# Editing a minibinder against a Sphingomonadales 2Fe-2S ferredoxin

The target is a 2Fe-2S ferredoxin from Sphingomonadales, with the sequence: MSEKKLGKAEKAFAKIGGGAMSRHIFLCAISDKQKCCKRAEGEAAWKFLKRRMKELGLTSPAKAPDGMVVQRTKADCLQVCEAGPIAVVWPDGVWYHSCDPDALERIIQQHLIGGEPVEDLRLRPPREA

The starting minibinder is: GFSSREEEYRFLRRKAREYARRRGDSVEAAVLGNIVMIAVLKSGRRLLLAANAEKQVVIAELQ

A model of the two together, with the target as the first chain:
């Protein structure tokens, strides 16, 4: 058991708002095999997402409205191999396709801030019984 | 969905353990927040994990 590693993890978790997140967006931004999108597309999307959410004061516990952050993390693989970049918003469980910077701006404003999924970007199969 | 926070913790910790095992690693500590878990592996790697109501899981390795 390593008390130092747990303590470091707890500090890192607190810095990203680990106990007080309203939403978390995971973005598949980089693929060595270019499964979901080209590397340049993934990099552009990730750089935009990081910068834009920081500019809006969403990711810092000190700046976030009511102390509830909206956080983002780069994911290596979300196991959807087409129509990338792919994003998933938690806890809502909403998946998005074609997440270039313009799409991400819409997702940030309408869904992450406004609470309303961006339905035309939403990735889900038709169904369901 | 999960019937309790404890059930969610056990589920996500198991997923972290499986992830770590495939990489020759192991979970040293995990803390469940309100929508994500952070897990620290013996190697020093750190993971964020989340599950939705359908128990689909997202795992991202932090830098």
């Amino acid at each position: 058991m390593s008390e130092k590693k747990l303590g470091k993890a707890e500090k890192a978790f607190a810095k990203i708002g680990g106990g007080a997140m309203s939403r978390h967006i995971f973005l598949c931004a980089i693929s060595d095999k270019q499964k979901c999108c080209k590397r340049a597309e993934g990099e552009a999307a990730w750089k935009f997402l990081k910068r834009r959410m920081k500019e809006l004061g969403l990711t810092s516990p000190a700046k976030a409205p009511d102390g509830m952050v909206v956080q983002r993390t780069k994911a290596d693989c979300l196991q959807v191999c087409e129509a990338g970049p792919i994003a998933v918003v938690w806890p809502d469980g909403v998946w998005y396709h074609s997440c270039d910077p313009d799409a991400l701006e819409r997702i940030i404003q309408q869904h992450l801030i406004g609470g309303e999924p961006v339905e035309d970007l939403r990735l889900r199969p038709p169904r369901e019984a | 969905g999960f019937s309790s926070r404890e059930e969610e913790y056990r589920f996500l910790r198991r997923k972290a353990r499986e992830y770590a095992r495939r990489r020759g690693d192991s979970v040293e500590a995990a803390v469940l927040g309100n929508i994500v878990m952070i897990a620290v592996l013996k190697s020093g790697r750190r993971l964020l994990l989340a599950a939705n109501a359908e128990k689909q899981v997202v795992i991202a390795e932090l830098q």

All structures and binding effects described here are computed predictions, and none has been measured.

## The binder's strands and the loop at positions 33 to 36

What does Glu61Met do on the binder's fourth strand, where the glutamate has no steady contact with the target? The mutant scores about level with the parent, meaning the best design so far, and the edit is not kept. Methionine only grazes the target's Lys74, so this side chain probably contributes little either way.

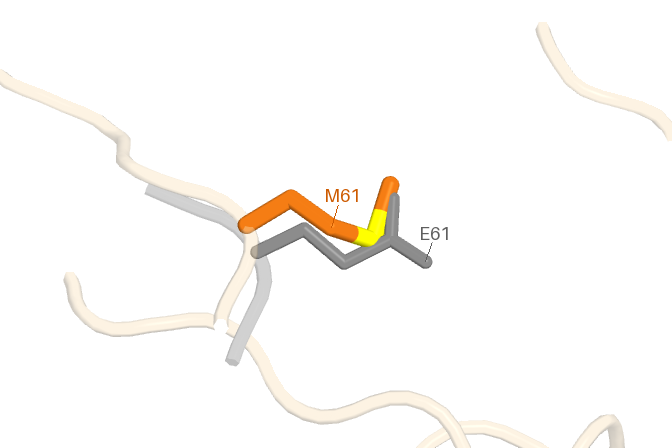
Glu61Met, with no target residue near enough to draw; close-ups show the old side chain in gray, the new one in orange and target residues in blue. Only one of the repeated predictions is pictured each time, with dashes for its possible hydrogen bonds; a bond that most other predictions lack is treated as absent in the text.

How do Glu28Leu and Arg46Glu fare together? Glu28, on the first strand, rests against the target's Ser2 and forms a salt bridge with its Lys5, while Arg46, on the third, brushes its Ala12. The mutant underperforms in silico and has no reliable pose. Leucine cannot form the salt bridge, a plausible cost, but the charge reversal at 46 may also matter.

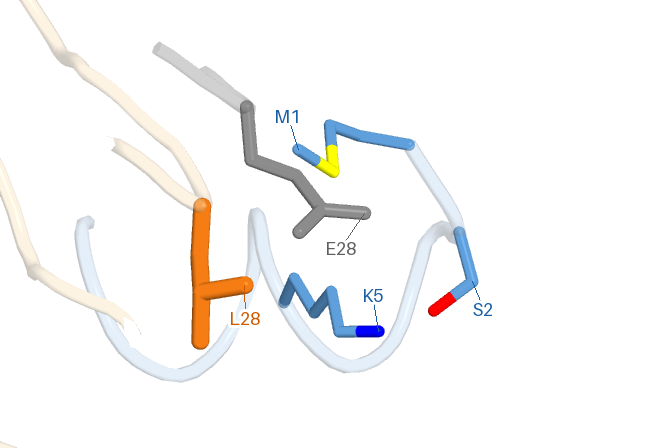
Glu28Leu beside the target's Met1, Ser2 and Lys5.

What follows from Ile38Val with Gly44Gln? Ile38, on the second strand, lies against the target's helical Phe13, and Gly44, on the third, just reaches its Lys5. The pair is computed to be strongly unfavorable, leaving the binder's placement uncertain. Valine offers less hydrophobic surface and glutamine restricts a flexible backbone position, so either could be responsible.

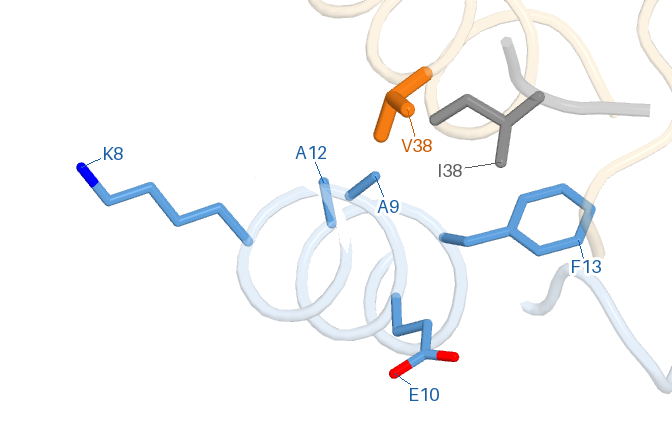
Ile38Val laid onto the parent's pose, near the target's Ala9, Ala12 and Phe13.

What about Val36Gln and Val40Tyr? Val36 sits in a loop among the target's Phe13, Met21 and His24, and Val40, on the second strand, meets its Lys5 and Ala9. This mutant scores below the parent, and no dependable complex emerges. A polar amide may suit the largely nonpolar site at 36 poorly, or tyrosine may crowd the target's helix.

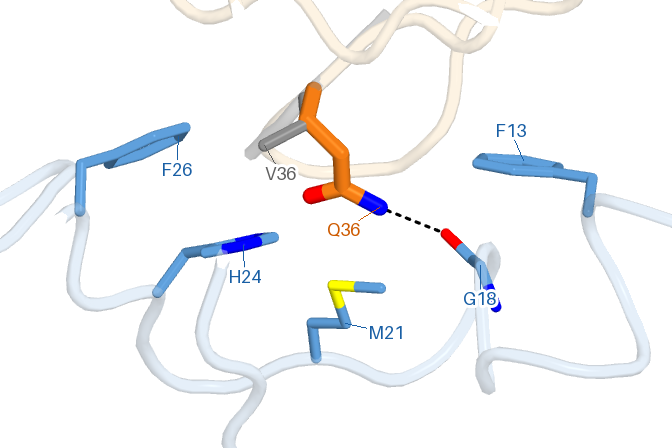
Val36Gln with the target's Phe13, Met21, His24 and Phe26.

How does the loop respond to Ile35Asp, where isoleucine nestles against the target's Met21, Arg23 and Pro91? The edit is computed to be unfavorable, and the model cannot place the mutant with confidence. The nearby arginine might seem to invite an acid, but nonpolar contact with these side chains appears to be worth more.

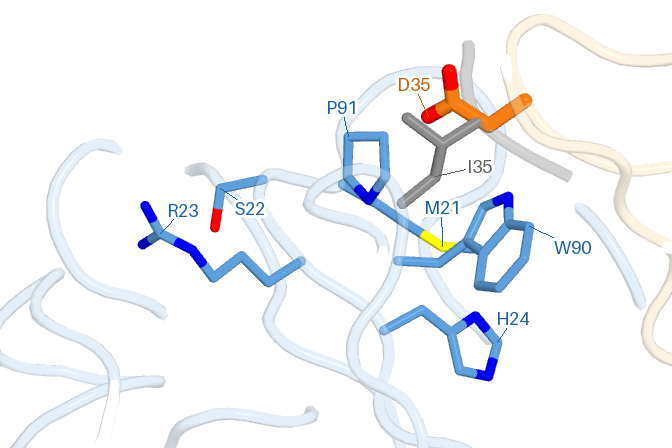
Ile35Asp near the target's Met21, Arg23, Trp90 and Pro91.

What happens when Asn34Glu accompanies Ile38Phe? Asn34 lies along the target's loop from Gly18 to Met21, with a backbone-to-backbone hydrogen bond to Gly18 and another bond to the backbone of Met21. Ile38 touches the target's Phe13. In silico the mutant underperforms, without a settled pose. Glutamate lacks asparagine's side-chain donor and could disturb the loop contacts, though this mutant alone cannot separate the edits.

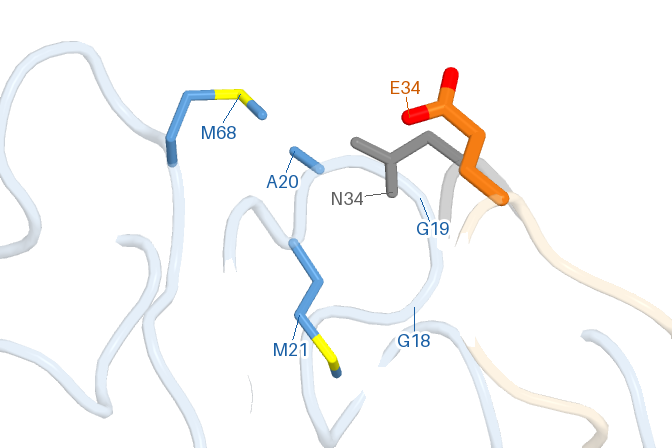
Asn34Glu beside the target's Gly18, Gly19, Ala20 and Met21.

And if Ile38Phe comes with Ser26Glu, at a loop serine that makes no lasting target contact? The mutant scores above the parent and replaces it, carrying both edits forward. Glu26 also stays clear of the target, whereas Phe38 extends from Phe13 to Ala9 and Ala12. The binder's Val31 gains the target's Ala9 and Glu10, and Ala29 trades Leu6 for Met1, while Glu28 leaves Ser2 and Val40 leaves Ala9.

The ring probably fills the space over the helix's small alanines, although a contribution from Glu26 cannot be excluded. This result also makes Asn34Glu the likelier liability in the previous mutant.

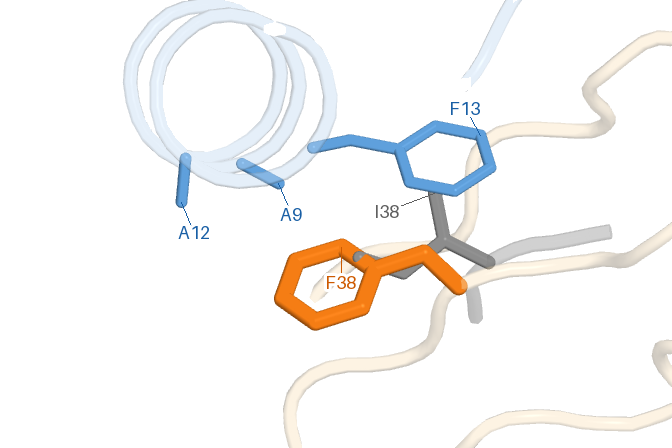
Ile38Phe against the target's Ala9, Ala12 and Phe13.

## The first strand and the target's N-terminal helix

What does another ring do, through Ala30Phe, where alanine only skims the target's Met1 and Leu6? The mutant underperforms the parent in silico. Phenylalanine touches those residues just as lightly. Elsewhere, the binder's Val40 and Leu48 pick up the target's Ala9 and Phe13, respectively, and Ala50 loses Phe26. The added bulk seems to shift the binder without finding a useful surface of its own.

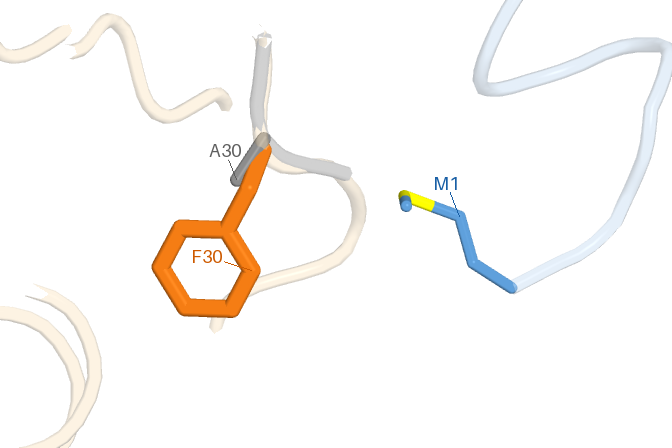
Ala30Phe near the target's Met1.

What is the effect of Glu28Lys alone, given that the glutamate both leans on the target's Lys5 and pairs with its charge? The reversal is computed to be unfavorable. Lys28 still lies against Lys5, but the salt bridge is gone, and the binder's Ala29 loses the target's Met1. Replacing an attraction with neighboring positive charges is the likely cause.

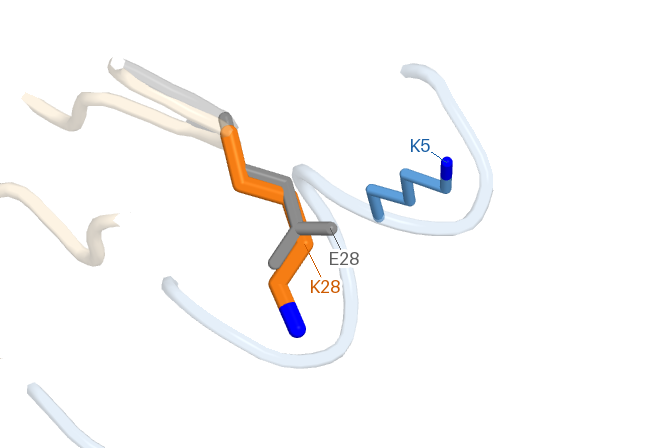
Glu28Lys beside the target's Lys5.

How do the conservative edits Glu28Asp and Val36Ile compare with the parent? Glu28 pairs with the target's Lys5, and Val36 contacts its Phe13, Met21 and His24. The mutant scores below the parent. Aspartate keeps the salt bridge and isoleucine adds the target's Phe26, although the binder's Leu48 loses Ile16. These contacts do not clearly explain the drop.

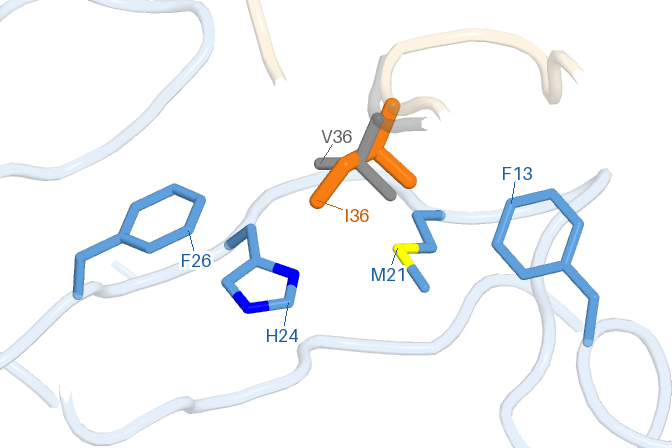
Val36Ile among the target's Phe13, Met21, His24 and Phe26.

What comes of Ala29Leu, at a first-strand alanine resting on the target's Met1? The edit is computed to be unfavorable, and the predicted arrangement becomes unreliable. Leucine would be well suited to a nonpolar pocket, but there may be too little room for it so close to the target's helix.

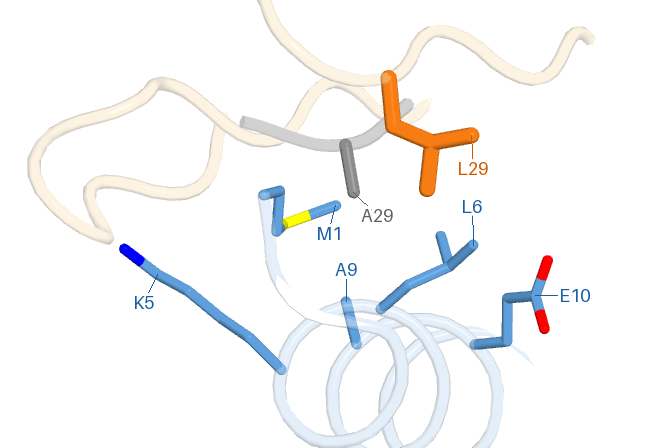
Ala29Leu near the target's Met1, Lys5, Leu6, Ala9 and Glu10.

## Contacts across the target's helix and sheet

Where do Gly33Leu and Leu48Ser lead? Gly33, in the loop, lightly touches the target's Phe13 and Gly18. Leu48, on the third strand, bridges the target's helical Ile16 and the sheet residue Thr73. The mutant scores far below the parent, with no trustworthy pose. Serine would give up a hydrophobic bridge and leucine could strain the loop, so the loss cannot be assigned to one edit.

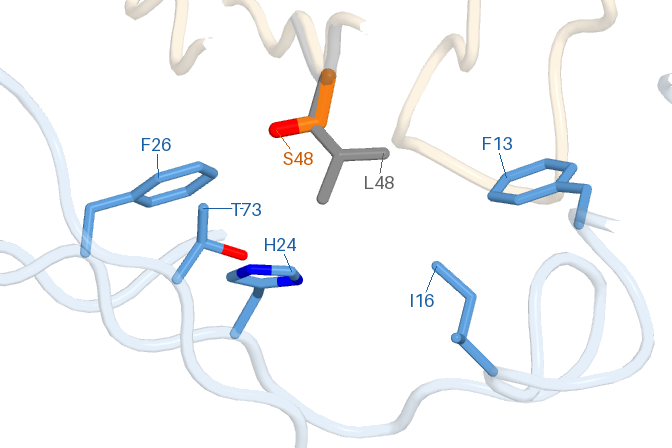
Leu48Ser laid onto the parent's pose, with the target's Phe13, Ile16, His24, Phe26 and Thr73.

Suppose the edits are Ala29Tyr and Phe38Leu: what happens where Ala29 meets the target's Met1 and Phe38 covers its Ala9, Ala12 and Phe13? The mutant underperforms by a wide margin in silico and is not confidently docked. Tyrosine may crowd position 29, as leucine seemed to, while removing the ring at 38 may leave the helix less well covered.

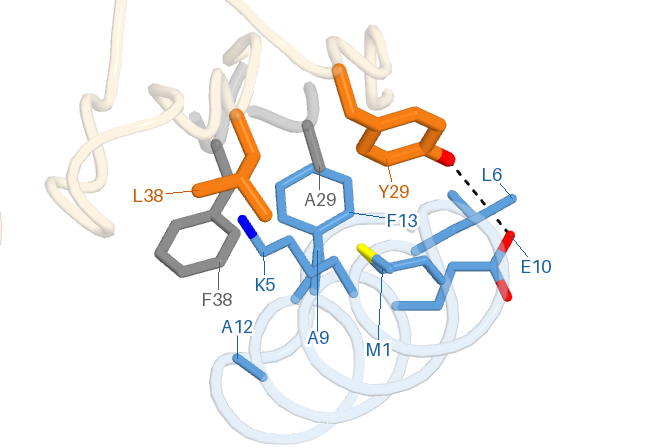
Ala29Tyr and Phe38Leu along the target's Met1, Leu6, Ala9, Ala12 and Phe13.

How does Val31Met combine with Asn52Ile? Val31, on the first strand, contacts the target's Ala9, Glu10 and Phe13, and Asn52, on the third, lies on its Trp90. The mutant scores about the same as the parent, which stays in place. Methionine keeps valine's partners, and isoleucine adds the target's Trp95.

The binder's Ile35 gains packing and a backbone hydrogen bond with the target's Trp90, and Val40 regains Ala9. However, Ala51 loses its bond to Trp90, Ala29 leaves Met1 and Leu48 leaves Thr73. The gains and losses plausibly cancel.

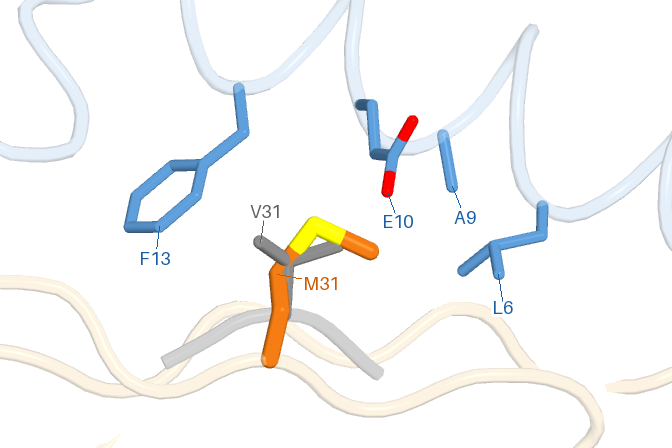
Val31Met against the target's Leu6, Ala9, Glu10 and Phe13.

What do Tyr19His and Ala51Val bring? Tyr19, in the binder's helix, has no consistent target contact, and Ala51, on the third strand, makes a backbone hydrogen bond to the target's Trp90. The mutant outperforms the parent in silico, so both edits pass into the new parent. His19 likewise shows no steady contact here, and Val51 keeps the bond, so the contacts do not explain the gain. Valine's preference for strands might steady the binder, but neither edit is tested alone.

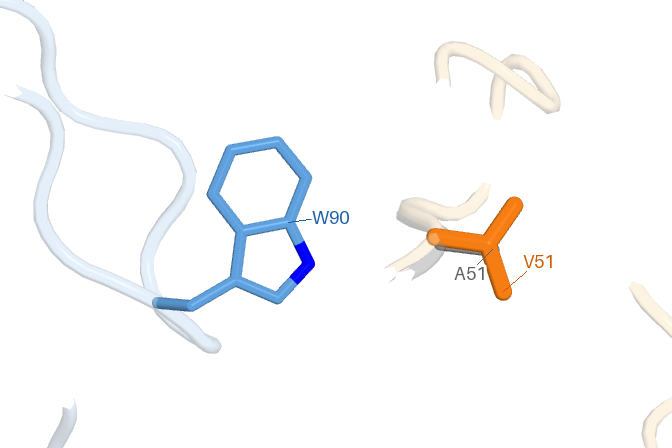
Ala51Val beside the target's Trp90.

What does Gly33Lys do by itself, at a glycine that now skims the target's Phe13, Gly18 and Gly19? It is computed to be highly unfavorable, and no well-defined pose results. The loop may need glycine's backbone freedom, or there may be no space for a long side chain. Either would also fit the earlier mutant containing Gly33Leu.

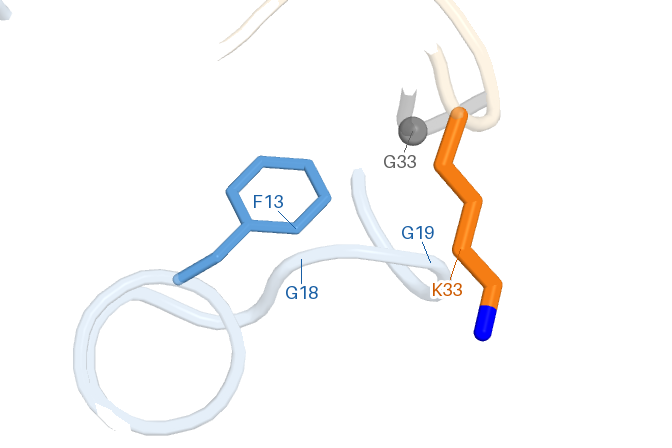
Gly33Lys near the target's Phe13, Gly18 and Gly19.

How does Ala30Phe behave in the current parent, where alanine still makes only glancing contact with the target's Met1 and Leu6? The mutant scores below the parent. The ring merely brushes Leu6, and once more the binder's Leu48 gains the target's Phe13 while Ala50 loses Phe26. The repeated pattern suggests that bulk here disturbs the fit at a distance.

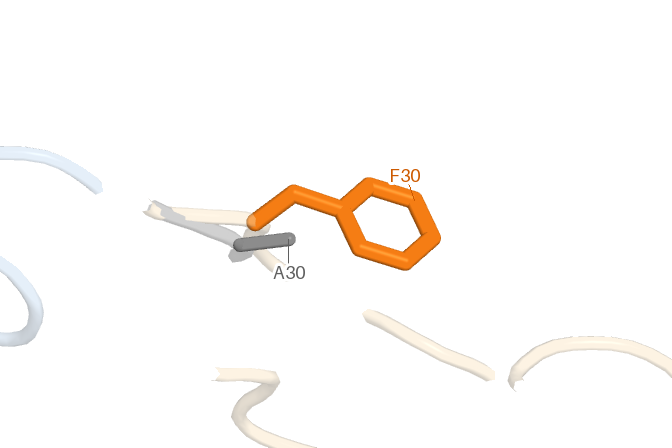
Ala30Phe, with no target residue near enough to draw.

## The third and fourth strands and the target's sheet

What results from Ala60Gly, on the fourth strand, where alanine sits against the target's Phe26, Thr73 and Ala75? The edit is computed to be strongly favorable and is carried forward. Glycine touches those residues only lightly, along with Lys74 and Asp76. Meanwhile the binder's Arg23 gains a salt bridge to the target's Asp76, Val36 reaches Phe26 and Phe38 reaches Ile16. The methyl group probably acted as a spacer, and removing it seems to let the surfaces settle closer together.

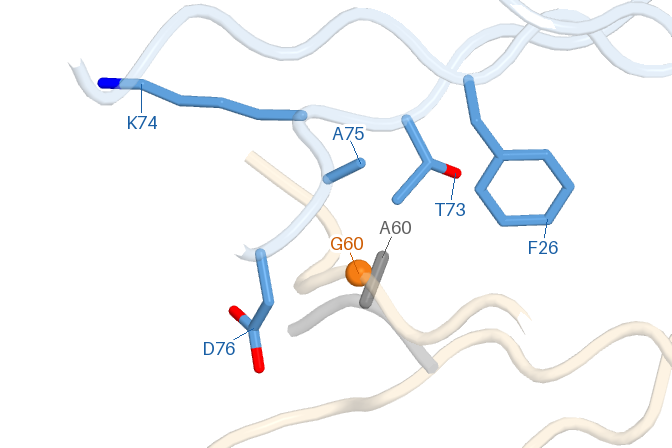
Ala60Gly facing the target's Phe26, Thr73, Lys74, Ala75 and Asp76.

What about Ile35Ser with Ala50Leu? Ile35 contacts the target's Met21, Arg23, His24 and Pro91, and Ala50, on the third strand, fits against its Phe26 and Trp90. The mutant scores far below the parent, and its position on the target is unresolved. Serine would sacrifice nonpolar contact, as aspartate presumably did, and leucine may be too large beside the aromatic rings. Their separate effects are unknown.

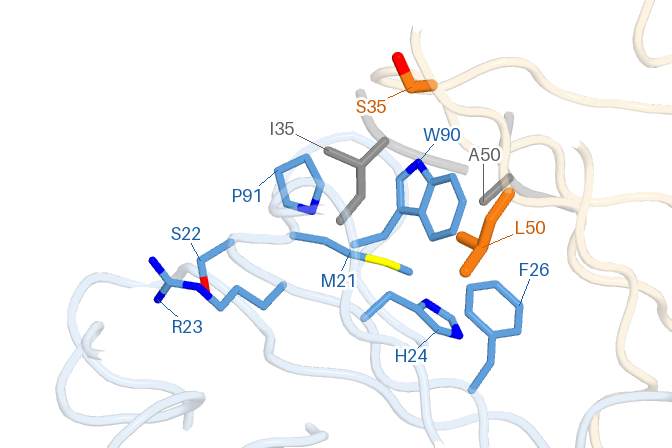
Ile35Ser and Ala50Leu laid onto the parent's pose, with the target's Met21, Arg23, Phe26, Trp90 and Pro91.

## What the target asks of a binder

The best design carries Tyr19His, Ser26Glu, Ile38Phe, Ala51Val and Ala60Gly. It scores far above the starting design and has a confidently predicted interface.

Its sequence is: GFSSREEEYRFLRRKAREHARRRGDEVEAAVLGNIVMFAVLKSGRRLLLAVNAEKQVVIGELQ

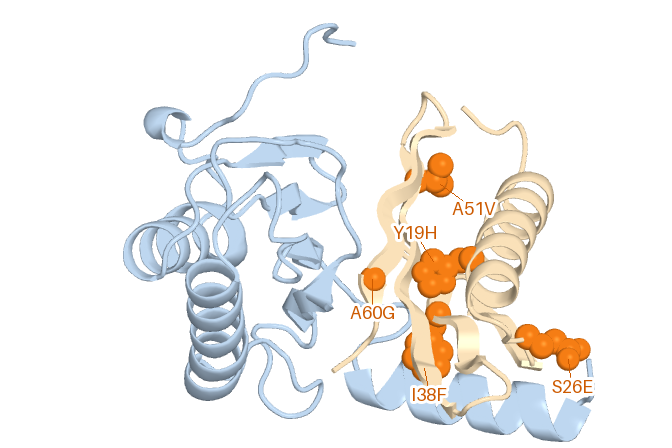
The whole final complex, with the target in pale blue, the binder in pale orange and side chains that differ from the start as orange spheres.

The predictions favor nonpolar cover for the target's N-terminal helix. The binder's Phe38 spans the target's Ala9, Ala12, Phe13 and Ile16, supported by Val31 and Val40, although the ring's benefit is only seen alongside Ser26Glu. At the edge, they favor glutamate at binder position 28, opposite the target's Lys5.

Toward the target's sheet, the binder's Ile35, Val36, Leu48, Ala50 and Val58 supply hydrophobic contact to a surface that includes Met21, His24, Phe26 and Trp90. The binder's Asn34 bonds to the backbone of the target's Met21, and the backbone of Val51 bonds to Trp90.

Along the fourth strand, the models favor glycine at 60. In the final complex its neighbors Ile59 and Glu61 form backbone-to-backbone hydrogen bonds with the target's Asp76 and Lys74, respectively. The binder's His19 and Arg23 also engage that Asp76, through a hydrogen bond and a salt bridge.

The predictions argue against lysine at binder position 28, bulky side chains at 29, 30 and 33, and aspartate at 35. Less certainly, because the evidence comes from paired edits, they discourage glutamate at 34, polar residues at 35, 36 and 48, smaller residues at 38 and larger ones at 40 and 50. Overall they favor a close fit, with hydrophobic side chains where the target leaves room and alanine or glycine where it comes near the binder's backbone.